Q: What is the target?

A: It is the biotin carboxyl carrier protein of bacterial acetyl-CoA carboxylase, which carries biotin between that enzyme's active sites. The site is mostly strands and loops, with exposed hydrophobic side chains and backbone groups. Nothing here has been measured: every structure and outcome is a computer prediction.

Q: The target sequence is: MKKHDLSVFEIEKEGFRLKLEKGPSAQGAAAAPPATAGSSKAMSAVPETAAATPQAIESVPLREIVSPMVGTFYRSASPDAPPFVDVGKTVTEDTVVCIIEAMKVMNEIKAEMGGVIAEVVAENGKPVQFGQVLFRVR

The starting binder, 90 residues long, is: HHHHESRRERRRRRRREILEEIREGYEMWQLNKKMYNKYNKRYRKKAKKAPGKEKKRIIKRLRRMKRYFIEFTKQYIEKVAELIEELEEL

Here is the predicted structure of the unmutated complex.
């Protein structure tokens, strides 16, 4: 009844091996919510630095908290709750920083590092991809 | 005056909803498995080439991704078990 890792791992040992699988039907096509495109289209075309845009030319690289799964990003436990973290909050390895919902299951994501939140990169209520940056930490 | 959906019709509809939820969850799980495997393979190769500190960071991230995938799989199995129990009571 439990205790089996199910990747389908085939459960081949149990009754539902496979049986549940319609697998072949969707492969990535199904619910893969891509990141939004709009917001970024502009900048990469700006090669012309003719103007002085003093970007952080030598910014120190920040550490990143990335999504370990595909799903929907939420900054708080519920619409009425305050965000788990915001810019300026100090986190430790066990600090929950967001939820990624997938399959109607809420997955609490821990920072797994210590530091101060420098940026909240993902947007509340929007889909995120595997490996997508959620937060930057100083 | 309402349309009276029979108990048999309500059970049949709920049964279809349960099966669909299991199927949709499986598709999402399969997508996450595919992405995890792809990420794991790519970053294991990067770790082999990386110098000491970077190698350790990559390995730590790979372990993190593995823990989340294992837990996600467990959650899906538990969800399916609950749905199957409900289906058997219909």
């Amino acid at each position: 009844m439990k205790k089996h890792d199910l990747s389908v791992f085939e459960i081949e040992k149990e009754g539902f091996r496979l049986k549940l699988e319609k697998g072949p039907s969707a492969q990535g096509a199904a619910a893969a919510p891509p990141a939004t495109a709009g917001s970024s289209k502009a900048m990469s075309a700006v090669p012309e630095t003719a103007a002085a845009t003093p970007q952080a030319i030598e910014s120190v690289p920040l550490r990143e908290i990335v999504s370990p799964m595909v799903g929907t990003f939420y900054r708080s436990a519920s619409p009425d709750a305050p965000p788990f973290v915001d810019v300026g909050k100090t986190v430790t390895e066990d600090t929950v920083v967001c939820i990624i919902e997938a399959m109607k299951v809420m997955n609490e994501i821990k920072a797994e590092m210590g530091g101060v939140i420098a940026e909240v990169v993902a947007e509340n209520g929007k889909p995120v991809q595997f490996g997508q940056v959620l937060f930057r930490v100083r | 005056h309402h349309h009276h959906e029979s108990r048999r019709e309500r059970r049949r509809r709920r049964r279809r909803e349960i099966l669909e939820e299991i199927r949709e969850g499986y598709e999402m799980w399969q997508l996450n498995k595919k992405m995890y495997n792809k990420y794991n393979k790519r970053y294991r190769k990067k770790a082999k080439k990386a110098p000491g500190k970077e190698k350790k960071r990559i390995i730590k991230r790979l372990r993190r991704m593995k823990r989340y995938f294992i837990e996600f799989t467990k959650q899906y199995i538990e969800k399916v078990a609950e749905l199957i129990e409900e289906l058997e009571e219909l």

How do they meet?

A: The binder's first helix lies against the target's Val70, Met103 and Phe130. Its second touches the target's Val66 to Met69, the stretch from Ala102 to Glu112, and Phe130. All substitutions are in the binder, each round building on the best design so far and being compared with it.

Q: What happens with E21A, L31E and I77L?

A: The variant scores far below the start. Binder Glu31 still touches the target's Val70, but brings a charge to a hydrophobic contact. Ala21 no longer grazes target Lys104, and Leu77 loses target Leu6. The binder shifts, and no single substitution can be blamed.

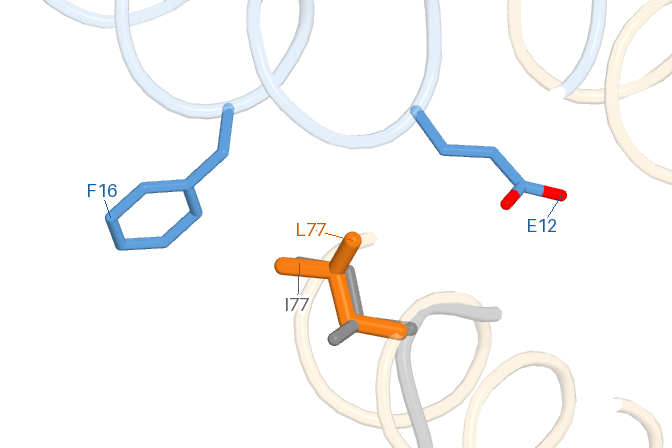
I77L near target Glu12 and Phe16, with the old side chain gray, the new one orange and target residues blue. Only one of the repeated predictions is pictured each time, with dashes for its possible hydrogen bonds; a bond that most other predictions lack is treated as absent in the text.

Q: And Q75N?

A: It scores below the start. Like glutamine, this second-helix asparagine rests on the target's Val105 and hydrogen-bonds to its Asn107. The shorter side chain may need the accompanying shift to reach them.

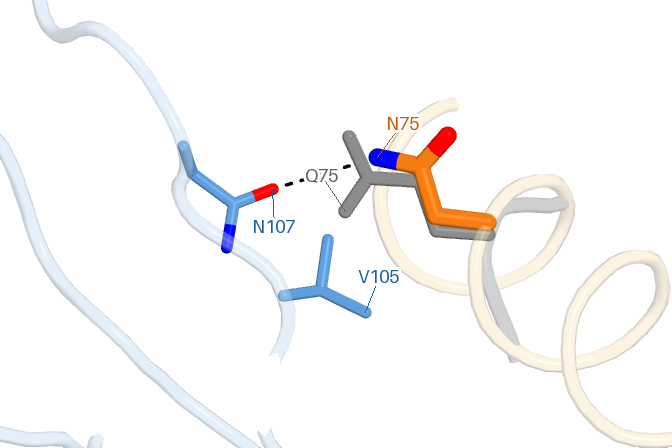
Q75N with target Val105 and Asn107.

Q: What about Y26F, L31A and Y39Q?

A: They score far below the start, with no reliable placement of the binder. The original first-helix residues graze the target's Leu20, touch its Val70 and touch its Phe130, respectively. Which change matters is unclear.

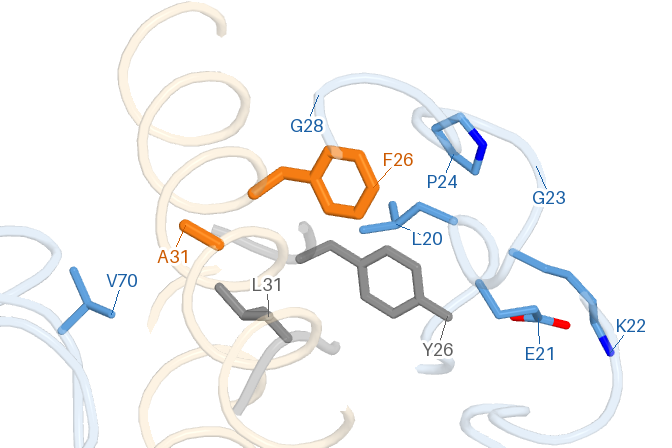
Y26F and L31A with target residues including Leu20 and Val70.

Q: How do L31Y, Y68I and F72L fare?

A: Together they score far below the start. Binder Tyr31 keeps target Val70 and adds a hydrogen bond to target Gln129, while Leu72 trades target Ala102 for Met69. On the second helix, Tyr68 lies on the target's Pro68, Met69 and Ile109 and hydrogen-bonds to the Lys110 backbone. Isoleucine, short and lacking a hydroxyl, keeps only Pro68, a plausible part of the cost.

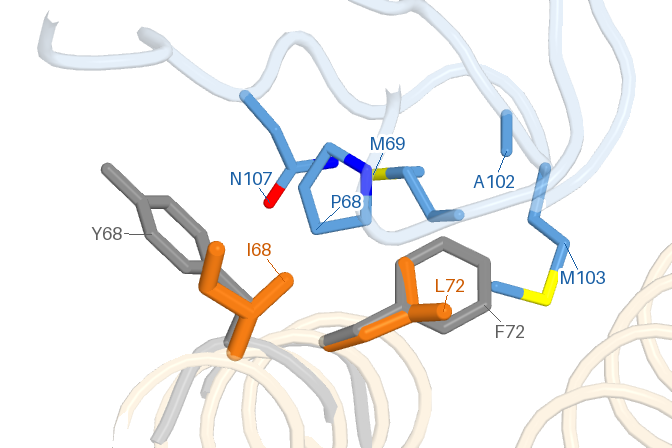
Y68I and F72L with target Pro68, Met69, Ala102 and Met103.

Q: And L31W alone?

A: It too scores far below the start. Tryptophan still touches the target's Val70, but the binder moves and its Tyr68 loses target Met69. This position probably suits a side chain of leucine's size better than a bulky ring.

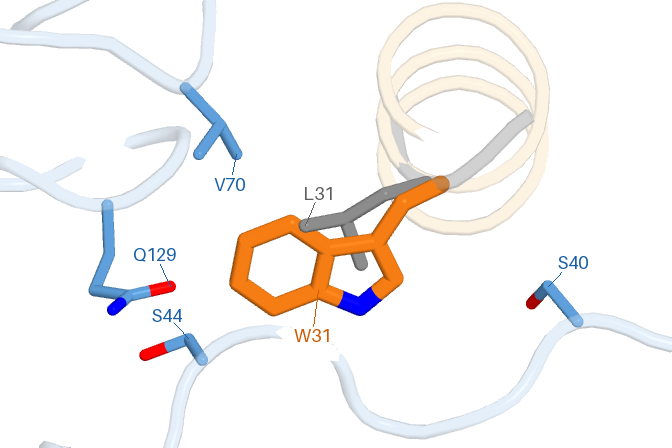
L31W with target Val70 and Gln129.

Q: What do Y39I, Y68Q and I77V do?

A: The design scores far below the start, and its position on the target is uncertain. The binder's Tyr68, with its many contacts, is replaced again, but so are residues touching the target's Phe130 and Leu6, so the cause stays open.

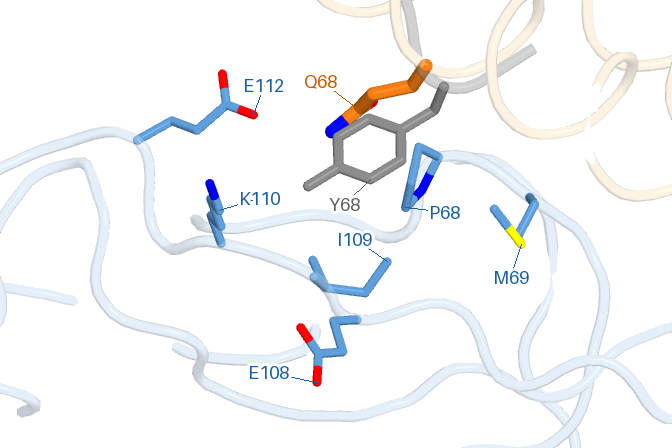
Y68Q with target Pro68, Met69, Ile109 and Lys110.

Q: What about F69A?

A: It scores about level with the start, which remains the best design so far. Neither side chain at this second-helix position steadily touches the target, so the ring appears dispensable.

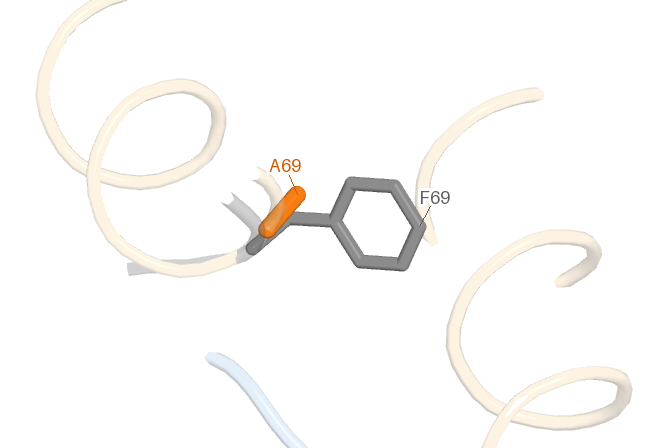
F69A, with no target residue close enough to draw.

Q: And E27F, N32S and K60R?

A: This set scores far below the start. Binder Phe27 gains the target's Leu6 and Ala29, while Arg60 loses faint contacts with target Glu93 and Glu112. On the first helix, Asn32 sits against target Val70 and hydrogen-bonds to its backbone, whereas serine only brushes it. That lost bond may contribute.

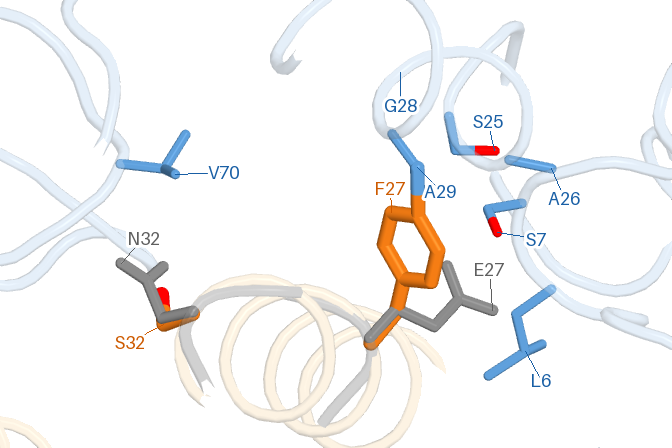
E27F and N32S with target Leu6, Ala29 and Val70.

Q: How about K33E, K60E and Y68M?

A: The result again scores far below the start. Neither new glutamate steadily contacts the target. Binder Met68 keeps only the target's Pro68 and cannot replace the tyrosine's hydrogen bond, though the two charge reversals may also matter.

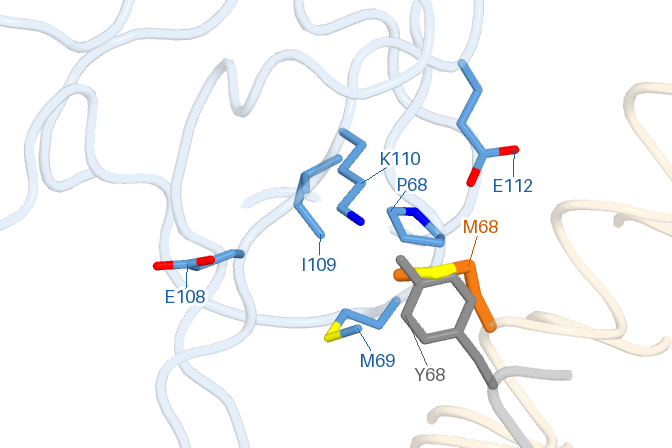
Y68M with target Pro68, Met69, Ile109 and Lys110.

Q: What happens with Y39A, R64Y and F72L?

A: This variant scores above the start and becomes the best design so far, carrying all three forward. On the second helix, Tyr64 keeps the arginine's hydrogen bond to the target's Val66 backbone and its contact with Glu112, and adds packing against Val66 and Pro68. A ring plausibly suits that hydrophobic patch.

Binder Ala39 still touches target Phe130, and Leu72 lies on target Met69 and Met103. The binder's Tyr68 gains a hydrogen bond to the target's Glu108 backbone, while its Met65 loses target Pro68. The credit cannot be divided, and F72L also appears in an earlier, lower-scoring set.

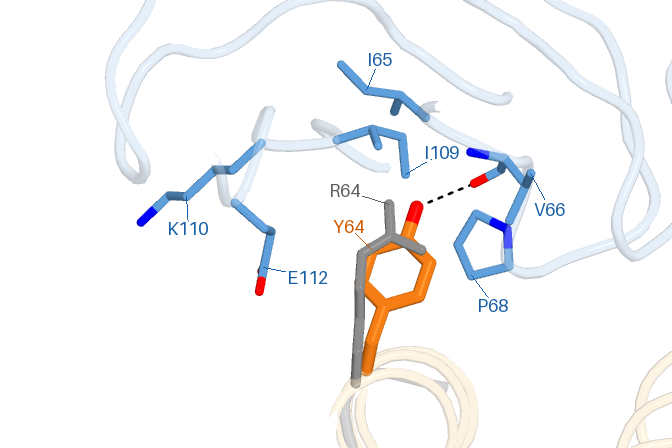
R64Y with target Val66, Pro68 and Glu112.

Q: What about L72Y, V80M and I84D?

A: They score below the best design so far. Binder Tyr72 adds the target's Ala102, but Tyr68 loses target Met69, perhaps displaced by the larger neighbor. Met80 has no steady contact and Asp84 only grazes target Lys2. Either could instead disturb the binder's own packing.

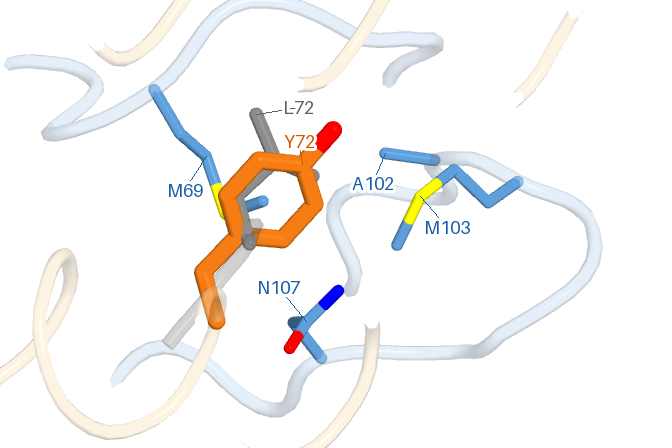
L72Y with target Met69, Ala102 and Met103.

Q: And M28L, K34R and Y76F?

A: The design scores about the same as the best so far and is not kept. Binder Leu28 holds the target's Val70 and Met103 and adds Ala102. Phe76 still touches target Met103, suggesting the hydroxyl is unnecessary, and position 34 stays out of contact.

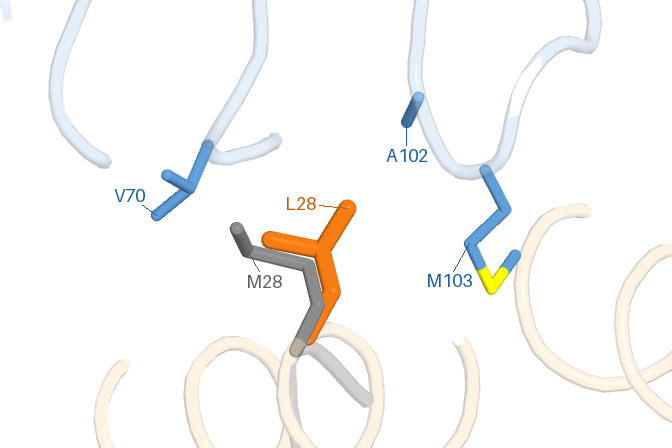
M28L with target Val70, Ala102 and Met103.

Q: How do R15E, K33I and E88N fare?

A: They score below the best design so far. None of these positions steadily touches the target before or after, so the contacts do not explain the drop.

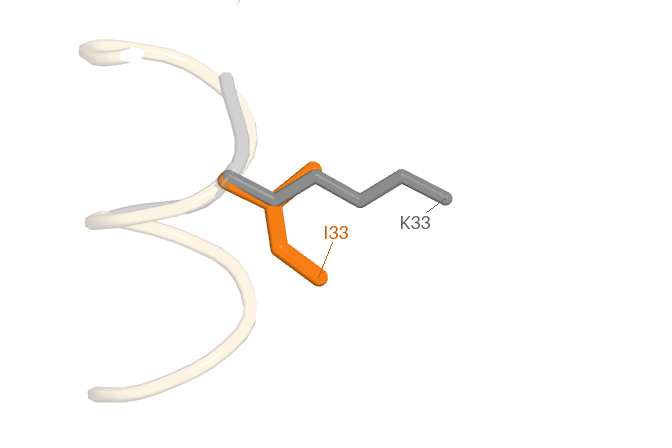
K33I, with no target residue near enough to show.

Q: And N37D?

A: It scores roughly even with the best design so far and is not adopted. This first-helix position has no steady target contact with either residue. The binder's Met28 slips off target Val70 at no clear cost.

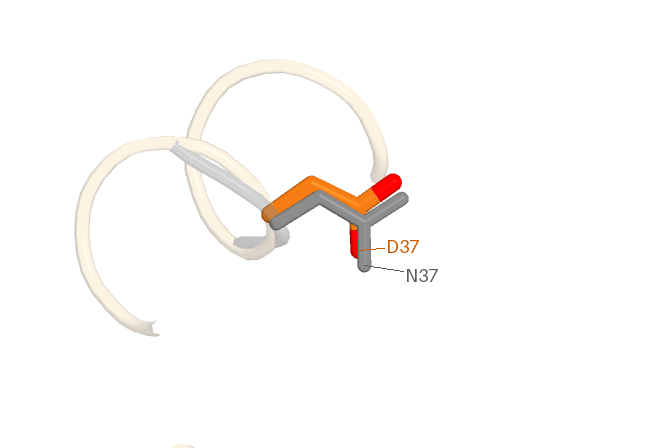
N37D, with no target residue within drawing range.

Q: What does N32K do?

A: It scores far below the best design so far. Lysine keeps the hydrogen bond to the target's Val70 backbone, but trades packing on Met69 and Val70 for Met103. The binder's Met28 and Leu31 also leave target Val70. The bond alone seems insufficient: asparagine probably fits because it is long enough to bond yet compact enough to pack closely.

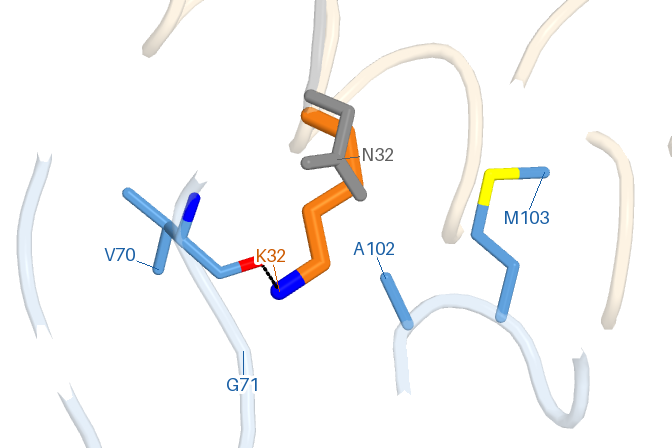
N32K with target Val70, Gly71, Ala102 and Met103.

Q: What about M65F?

A: It scores above the best design so far and takes its place. Methionine at this second-helix position touches only the target's Phe130, while phenylalanine also reaches Val66 and Pro68. The broad ring likely fills the space among these hydrophobic residues better.

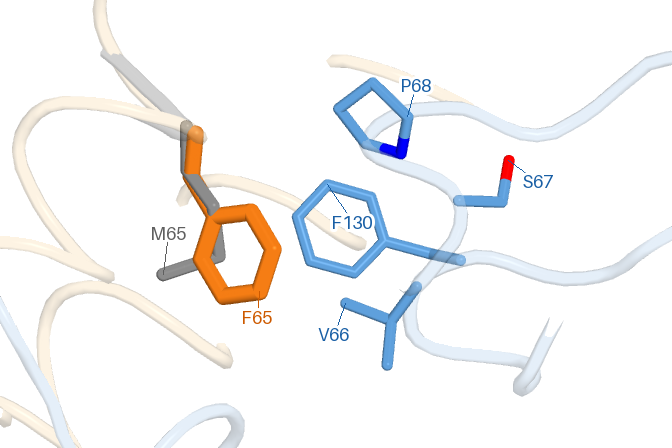
M65F with target Val66, Pro68 and Phe130.

Q: And Y36A?

A: It scores about level with the best design so far and is not kept. Alanine on the first helix still touches the target's Phe130, so a ring seems unnecessary here.

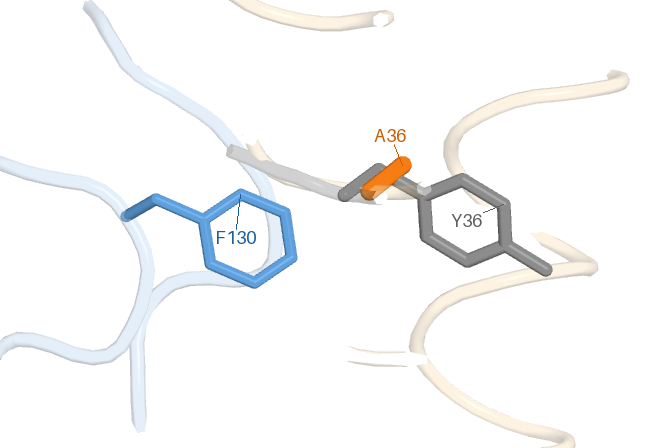
Y36A with target Phe130.

Q: Which design is best overall?

A: The one carrying Y39A, R64Y, M65F and F72L. It scores above the start, and its interface is predicted with confidence.

Its sequence is: HHHHESRRERRRRRRREILEEIREGYEMWQLNKKMYNKANKRYRKKAKKAPGKEKKRIIKRLRYFKRYFIELTKQYIEKVAELIEELEEL

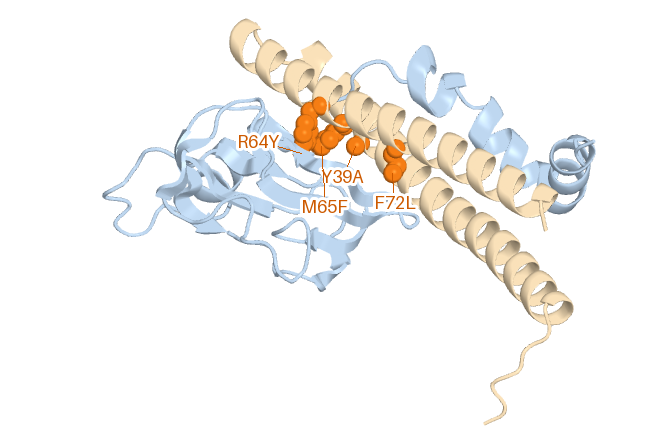
The final complex, with the target pale blue, the binder pale orange and side chains differing from the start as orange spheres.

Q: What does this target want from a binder?

A: The predictions favor hydrophobic cover of the target's Val66, Pro68 and Phe130, with hydrogen bonds to nearby backbone. Binder Phe65 is the clearest gain, and Tyr64 belongs to an improving set. Binder Tyr68 offers both packing and backbone bonds, and every variant replacing it scores far lower, though always with other changes.

Against the target's Val70, the predictions favor binder Leu31 and Asn32, and beside its Val105, binder Gln75 over asparagine. Hydrophobic side chains at binder positions 28, 72 and 76 cover target Met103, while positions 36 and 39 can tolerate alanine. They disfavor bulk at binder position 31, a long charged side chain at 32, and probably any loss of the tyrosine at 68.